Q: How does a binder settle onto a surface where oily side chains lie among charged and polar ones? Covering the former frees them from water, but burying the latter without partners is costly. That is the problem posed by this site on a transcription elongation factor from Flavobacteriales.

The target sequence, possibly a single domain, is: MEKLQLKKDILEAGKAKMEGVVNDFQERVNELKAAAGNDMQEIASQSESRTGSDIEFMDSLATQLDFAINELETLNRVDINTKHNKVEFGSVVVTDKRNLFVSTGIEEFEVGDKKYFGLSAQAPLYKNMAGCSQGDKVSFNGIEYKVLEVF

The starting minibinder, 63 residues long, is: SLREELERLFREAVGDPELREAVEDFQERIELVLMAMAPIRGELEARELLEELRAELERRARR

Modelled complex:
């Protein structure tokens, strides 16, 4: 089915995008660990506040990496063989503003000539869109979205 | 706050089309991640985008 193949392509593109995000965060964490190792050699002569700031930055990066890994695992749970007629996990939502893939939060990616964004089921926008069908309208932050198609 | 920092960068970019273009582009991206991602994830991603914006503004100001 042409729509199921499109959804498969969307899922694959979204996964590739998130794999890149995971790899980027992993590299940044590795680089910070190397830098922190050098700072540990200097710690005897430096203030505790500098060490605390480095720990907080590394903790933030580690948190972001953990989120990205969990988001990628969420994508692995999508059943592309299910067609949807309402906005729910695993659906593709075509609107008059943006095309959304309800799965996890993913910045813009392209499939064919069209652009898609990943919409997390935990996102503020999803809370307003959940359960909507073709023809429904959703307002968020003063912007109105018209649901044109769900699959 | 993230909102206060964005407003400050907008004010700094007033009157410079190249700087304003960058602020507007990144603001659109920041708004999208805040509404389409889980709240904690979106906040962290928005902060990363803000830091990228600052670096981009510095690059454009040096030209």
């Amino acid at each position: 089915m042409e729509k199921l193949q499109l959804k498969k392509d969307i899922l694959e593109a979204g996964k590739a995008k998130m794999e890149g995000v995971v790899n980027d965060f992993q590299e940044r964490v590795n680089e910070l660990k190397a830098a922190a190792g050098n700072d540990m050699q200097e710690i005897a002569s430096q203030s505790e506040s500098r060490t605390g700031s480095d720990i907080e930055f590394m903790d933030s990066l580690a948190t972001q990496l953990d989120f990205a890994i969990n988001e990628l695992e969420t994508l692995n749970r999508v059943d592309i063989n299910t067609k949807h007629n309402k906005v729910e996990f695993g659906s593709v939502v075509v609107t008059d503003k943006r095309n959304l893939f309800v799965s996890t939060g993913i910045e813009e990616f392209e499939v064919g000539d069209k652009k898609y964004f990943g919409l997390s089921a935990q996102a503020p926008l999803y809370k307003n869109m959940a359960g909507c069908s073709q023809g429904d309208k959703v307002s968020f932050n003063g912007i109105e979205y018209k649901v044109l198609e769900v699959f | 706050s993230l909102r206060e920092e964005l407003e400050r960068l907008f004010r700094e970019a007033v009157g410079d089309p190249e700087l304003r273009e960058a602020v507007e582009d990144f603001q659109e991206r920041i708004e999208l991640v805040l509404m389409a991602m889980a709240p904690i994830r979106g906040e962290l991603e928005a902060r990363e985008l803000l830091e990228e914006l600052r670096a981009e503004l510095e690059r454009r100001a040096r030209r």

A: The binder meets the site with its second and third helices and the loop between them. Every structure and change in binding described here is a computed prediction rather than a measurement.

Q: The first trial is M35A/E48F. Binder M35 rests on target F140 and shares a backbone hydrogen bond with target L125, while E48 forms a salt bridge with target R28 and a hydrogen bond with target Q64. What happens?

A: The pair is predicted to strengthen binding and becomes the running best. A35 keeps both contacts, and F48 lies against target F57, L61 and Q64. Binder A36 also gains target L119, and R41 hydrogen-bonds to the backbone of target G105. Covering a nonpolar patch plausibly outweighs the lost salt bridge, though neither substitution is tested alone.

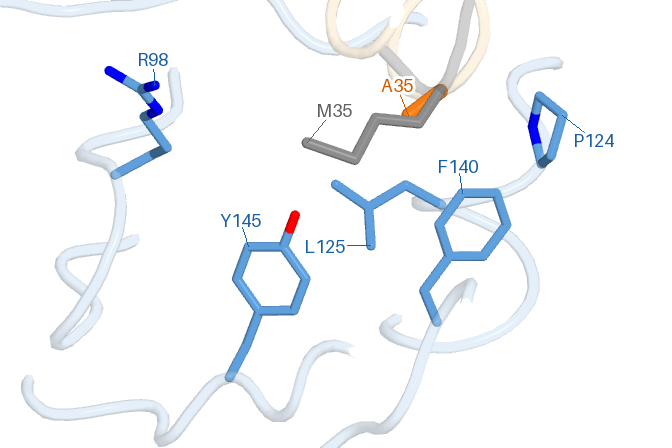
M35A near target L125 and F140, with the old side chain gray, the new one orange and target residues blue. These views use one predicted model apiece and draw its polar contacts as dashes; the text follows the consensus of the predictions, so the two can differ.

Q: What about P39H/R41E? Binder P39 grazes target Q122. R41, besides its new hydrogen bond, leans on target F67 and forms a salt bridge with target E71.

A: This is predicted to weaken binding greatly and is dropped. No reliable bound structure emerges, so contacts cannot show which substitution is responsible.

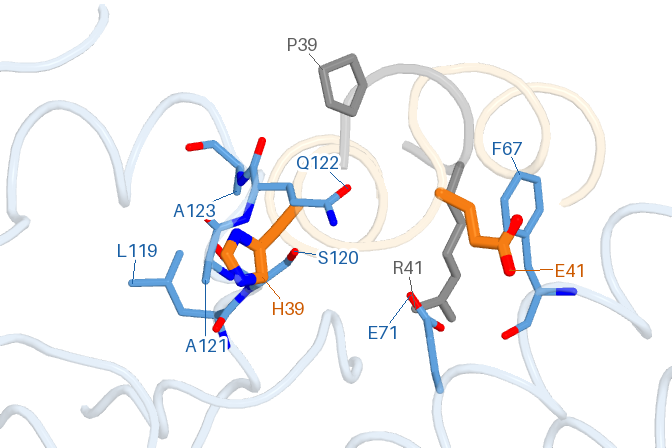
P39H/R41E laid onto the earlier pose, near target F67, E71 and Q122.

Q: R41S/F48V shortens that arginine and the ring lying on target F57, L61 and Q64. How does it fare?

A: It is expected to be a much weaker binder, and its placement is uncertain. Shrinking two interface side chains together may leave too little contact.

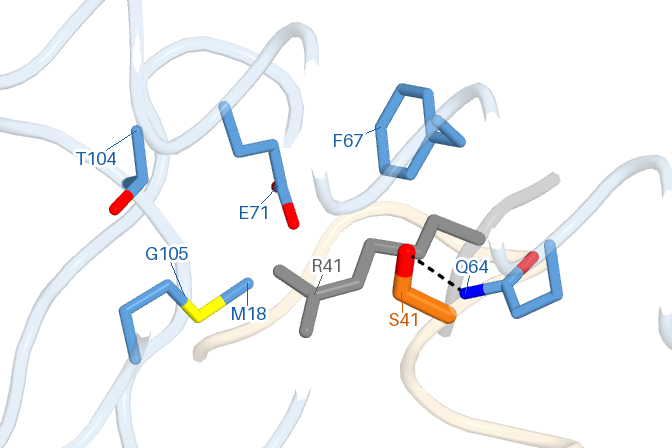
R41S near target F67, E71 and G105.

Q: In M37Q/R41V, the arginine changes along with a loop methionine that touches target G105. What is the result?

A: It is predicted to be very damaging. Q37 hydrogen-bonds to target E71 and the G105 backbone, V41 retains only target F67, and binder E45 now lies near target E71. The new bonds apparently fail to offset reduced packing and neighboring negative charges.

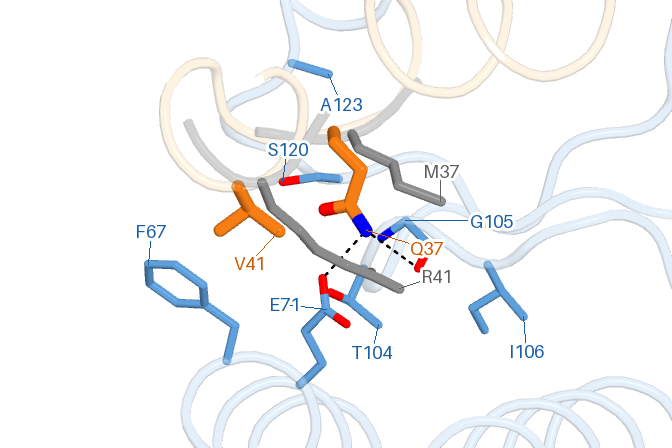
M37Q/R41V near target F67, E71 and G105.

Q: And A35E/I40R? Binder A35 contacts target L125 and F140, and I40 sits against target F67.

A: The pair is predicted to be tolerated, without gain, so it is not kept. Those contacts persist, and E35 adds a salt bridge to target R98 and a hydrogen bond to target Y145. However, binder E28 loses its own bridge to that arginine, and binder A36 and R41 each lose a contact, so gains and losses may cancel.

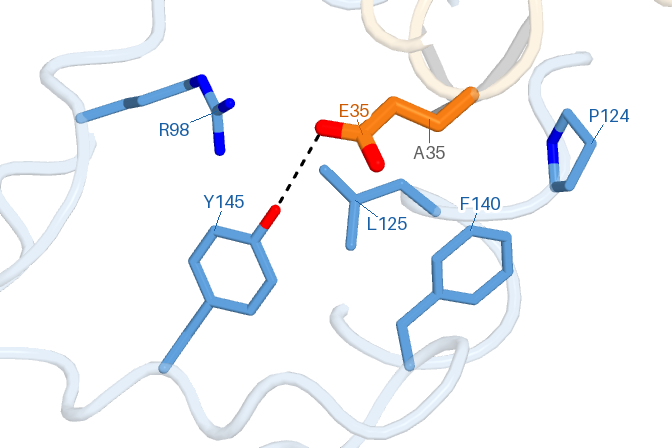
A35E near target R98, F140 and Y145.

Q: R29K/R41Y replaces the binder arginines paired with target E107 and E71, respectively. What follows?

A: Binding is predicted to weaken sharply, with no dependable pose to inspect. Lysine preserves the charge but changes its geometry, while tyrosine brings a rigid ring; either could contribute.

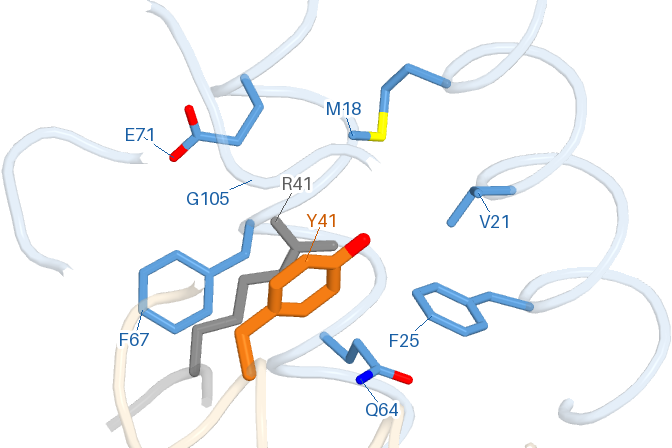
R41Y near target F67, E71 and G105.

Q: What of L32D/E52D? Binder L32 lies on target R98 and F117, and E52 just reaches target R28.

A: A far weaker binder is expected, and it cannot be placed with confidence. Aspartate might seem a partner for target R98, but a short, charged side chain is probably a poor cover for target F117. E52D may also matter.

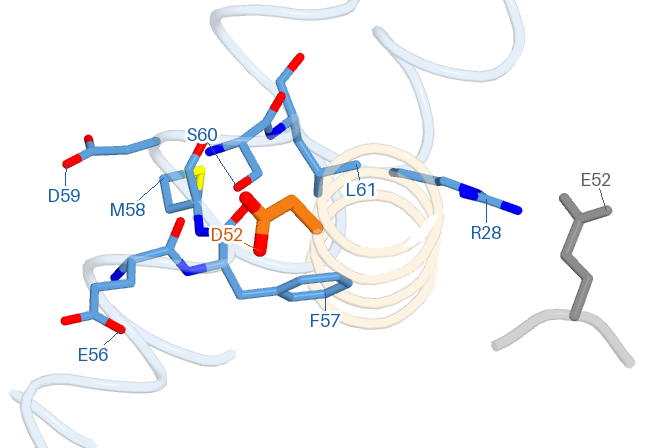
E52D laid onto the earlier pose, near target R28 and F57.

Q: L34E/E52D combines the same shortening with a change at binder L34, which only brushes target P124. How does that compare?

A: It too is predicted to be severely damaging, with no trustworthy structure. Such slight original contacts do not explain the loss. E52D is common to both trials, but each also swaps a leucine for an acid.

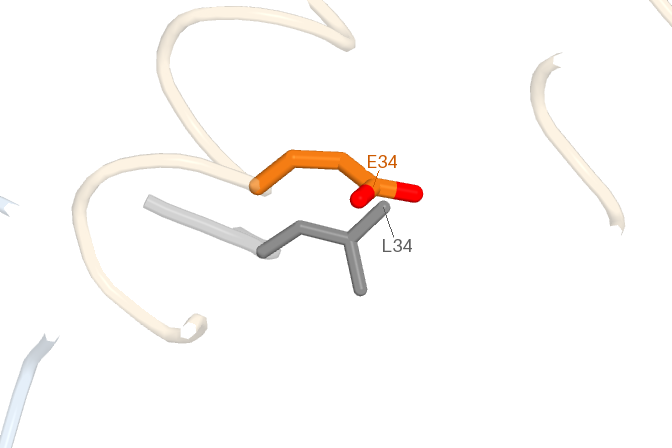
L34E laid onto the earlier pose, with no target residue close enough to draw.

Q: Next is V33T/R41H. Binder V33 touches target E107, and R41 still spans target F67, E71 and G105. What is predicted?

A: Weaker binding is predicted, so the running best remains M35A/E48F. T33 only skims target E107 and F117. H41 touches the arginine's partners but makes neither the salt bridge nor the hydrogen bond. Looser engagement at both positions may be the cause.

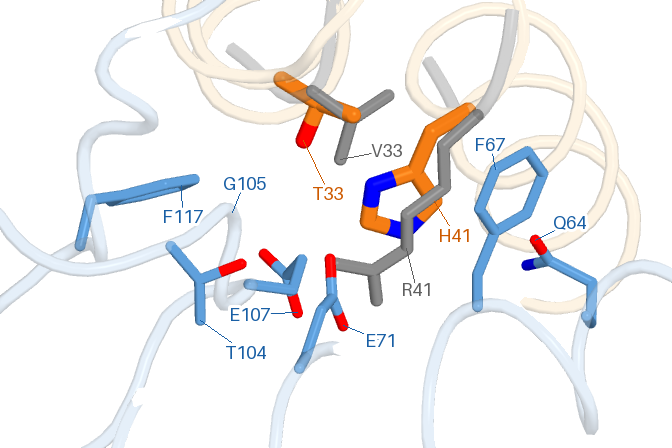
V33T/R41H near target F67, E71, E107 and F117.

Q: A36D/R41W alters that arginine and binder A36, which nestles against target F117 and L119 while its backbone hydrogen-bonds to that of target S120. What happens?

A: This is predicted to weaken binding greatly, and no clear pose remains. Burying a carboxylate among nonpolar groups is a likely cost, although the bulky tryptophan could add to it.

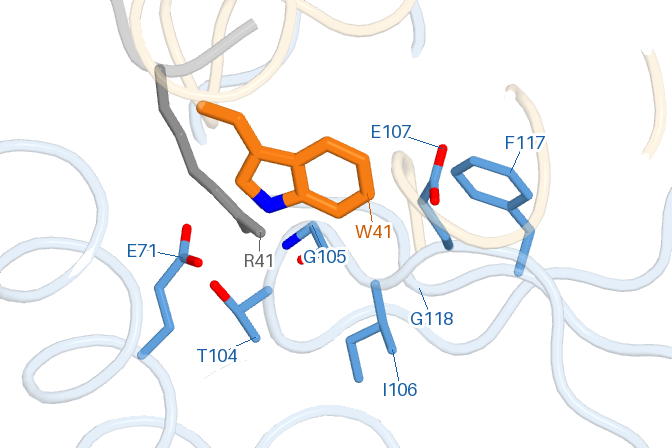
R41W laid onto the earlier pose, near target E71 and G105.

Q: Suppose R41 stays, and A36D/F48M instead replaces the ring on target F57, L61 and Q64?

A: Again a much weaker binder is expected, without a reliable placement. Two losses sharing A36D suggest that this spot rejects an acid, though neither isolates it.

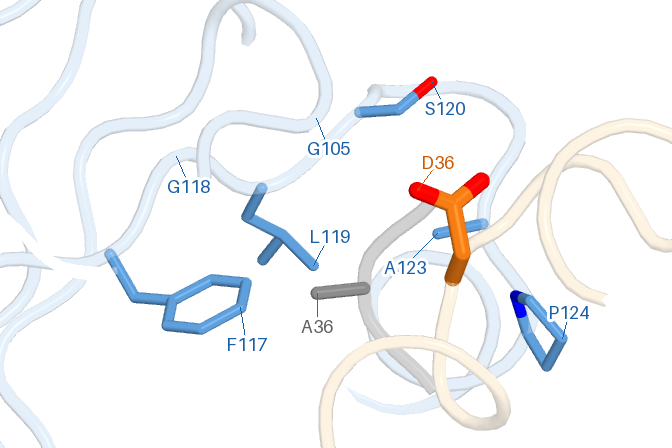
A36D laid onto the earlier pose, near target F117, L119 and S120.

Q: R29A/L44Y changes the partner of target E107 and a leucine resting on target T63, Q64 and F67. How does it do?

A: It is predicted to be highly damaging. The binder shifts: A29 merely grazes target N141, while Y44 meets target F67 and hydrogen-bonds to the backbone of target G105. Binder V33 and R41 also lose packing. The missing salt bridge, the larger ring or both may displace the helices.

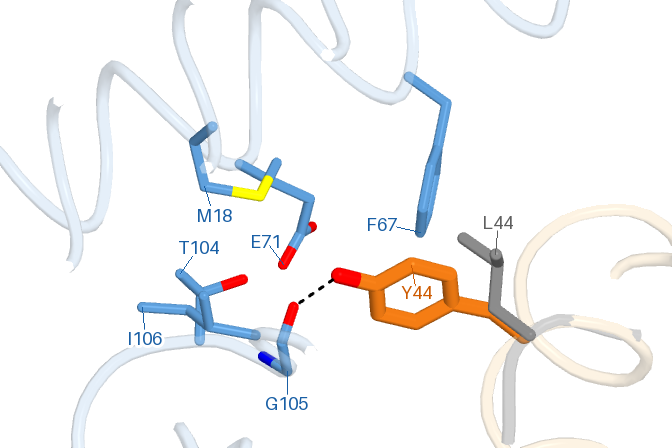
L44Y near target F67 and G105, with the old binder laid onto the new pose.

Q: What about L32M/E45F? Binder L32 covers target R98 and F117, and E45 sits near the similarly charged target E107.

A: The pair is predicted to be advantageous and joins the running best. M32 keeps the leucine's partners, while F45 packs against target F25 and E107. Exchanging charge repulsion for aromatic contact is a plausible reason, although methionine may contribute.

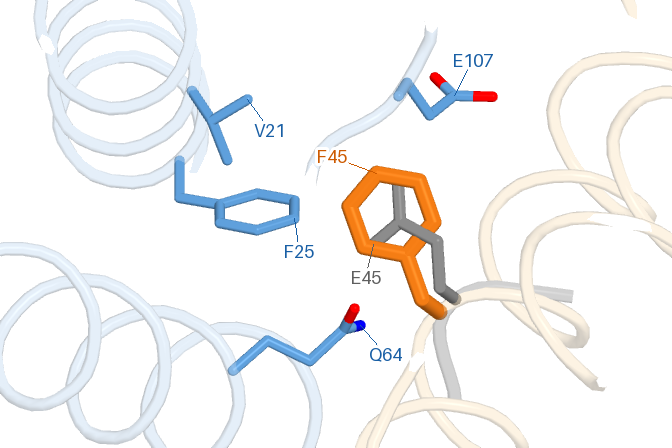
E45F near target F25 and E107.

Q: On that background comes A38P/R41E. Binder A38, in the loop, lightly touches target S120, Q122 and A123, and R41 retains its partners. What changes?

A: Predicted binding is about the same, and the pair is not carried forward. P38 settles against target S120 and Q122. E41 keeps target F67 but faces the negative charge of target E71, and binder I40 loses its packing. Proline may offset a cost, but the salt bridge at 41 appears dispensable here.

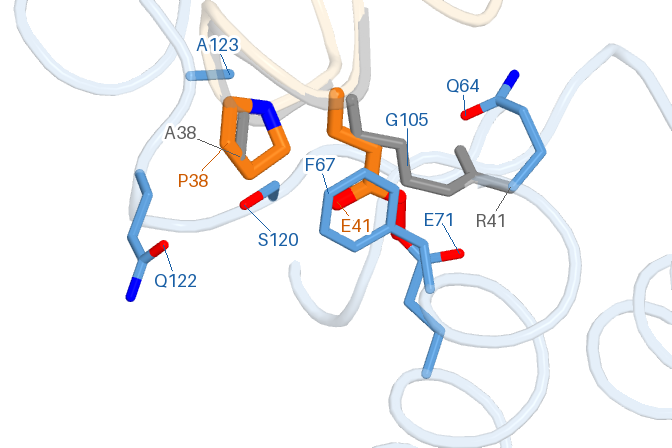
A38P/R41E near target F67, E71, S120 and Q122.

Q: A36I/A38P pairs that loop substitution with a change to the alanine beside target L119 and S120. What is the outcome?

A: This is expected to be a stronger binder and becomes the running best. I36 keeps the backbone hydrogen bond to target S120 and contacts target G105, F117 and L119, while P38 again meets target S120 and Q122. Isoleucine probably fills spare nonpolar space, and proline may stiffen the loop; their shares are unresolved.

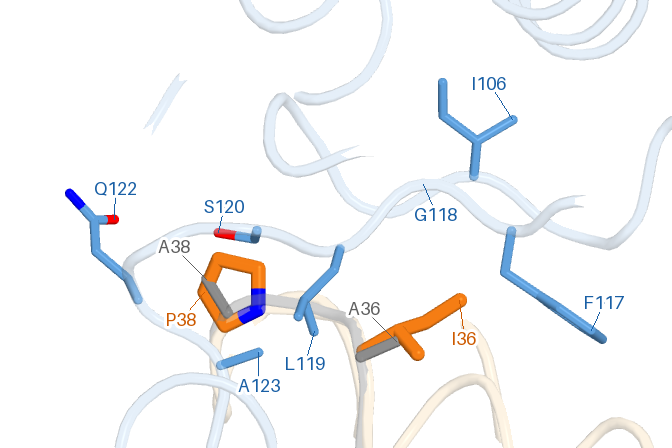
A36I/A38P near target F117, L119, S120 and Q122.

Q: Binder R29 and E52 now form salt bridges with target E107 and R28, respectively. What does R29I/E52V do?

A: It is predicted to weaken binding substantially. Neither new side chain finds a lasting contact, and binder F45 loses a backbone hydrogen bond to target Q64. Short nonpolar groups seemingly cannot replace these charge pairs.

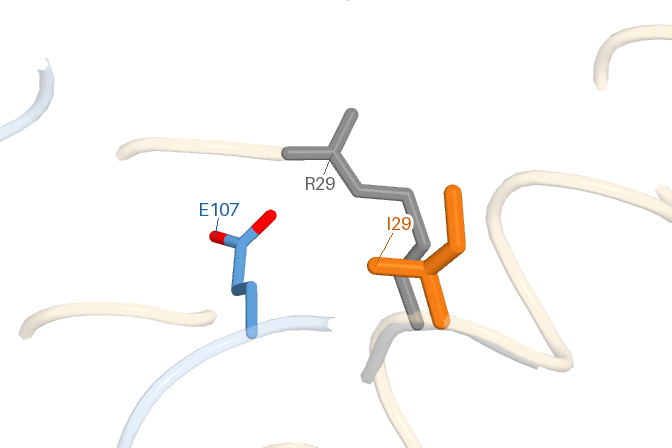
R29I near target E107.

Q: And E51L/A55R? Binder E51 lies against target F57, while A55 has no consistent partner.

A: Predicted binding is essentially unchanged, so the running best stands. L51 keeps target F57, R55 grazes it, and contacts around target Q64 reshuffle. Leucine may offer little beyond the carbon atoms that glutamate already places there.

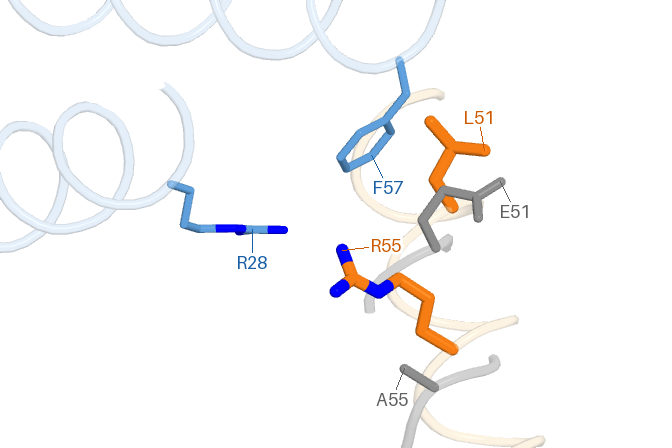
E51L/A55R near target R28 and F57.

Q: How about M37F/R41E? Binder M37 touches target G105, and R41 now simply rests on target F67 and E71.

A: It is predicted to be tolerated but no better, and is not kept. F37 contacts target E71 and G105, while E41 holds target F67 and lies near that same glutamate. Added packing may balance the repulsion, or the charge at 41 may matter little by now.

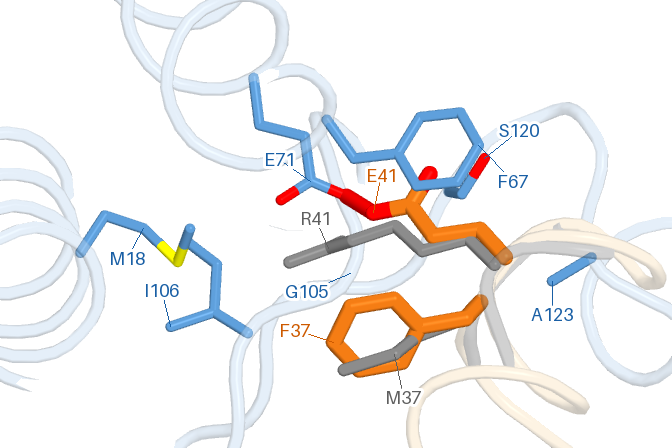
M37F/R41E near target F67, E71 and G105.

Q: L44S/A55R changes that unengaged alanine and the leucine on target T63, Q64 and F67. What results?

A: It is expected to bind about equally well, leaving the running best in place. S44 hydrogen-bonds to target Q64, and R55 forms a salt bridge with target D54 while leaning on target F57. These contacts may compensate for the leucine's lost packing.

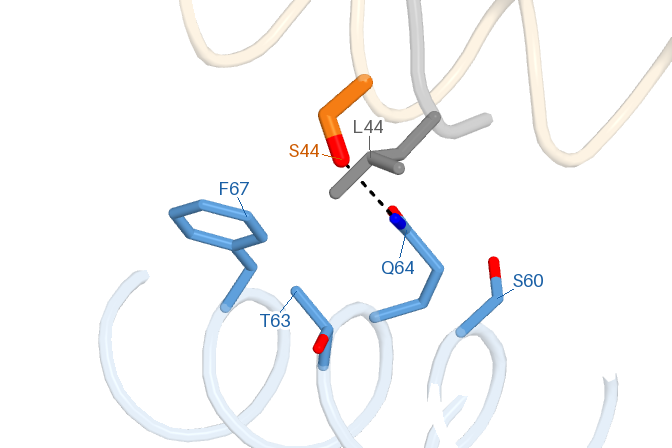
L44S near target T63, Q64 and F67.

Q: Which design is best overall?

A: The one carrying L32M/M35A/A36I/A38P/E45F/E48F. It is predicted to bind far more strongly than the start, and its interface is modelled with confidence.

Its sequence is: SLREELERLFREAVGDPELREAVEDFQERIEMVLAIMPPIRGELFARFLLEELRAELERRARR

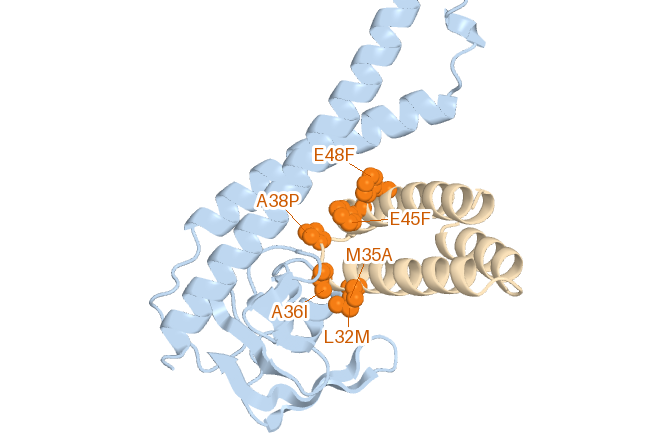
The final complex, with the target pale blue, the binder pale orange and side chains that differ from the start as orange spheres.

Q: What, then, does this target want from a binder?

A: The predictions favor nonpolar packing flanked by complementary charges, bearing in mind that every substitution comes paired with another. On the third helix, they favor phenylalanines at 45 and 48, against target F25 and L61. On the second, they favor methionine at 32 and isoleucine at 36, around target F117 and L119. Alanine suffices at 35, with the backbones of 35 and 36 bonded to target L125 and S120, and proline suits 38 beside target S120 and Q122.

At the flanks, the predictions favor keeping binder R29 and E52 opposite target E107 and R28. Arginine at 41 and leucine at 44 cover target F67, though each is replaceable in some combinations. The predictions disfavor designs with acids at 32, 34 or 36, or with tyrosine at 44 alongside a lost R29, and they suggest keeping a negative charge at 45 away from target E107.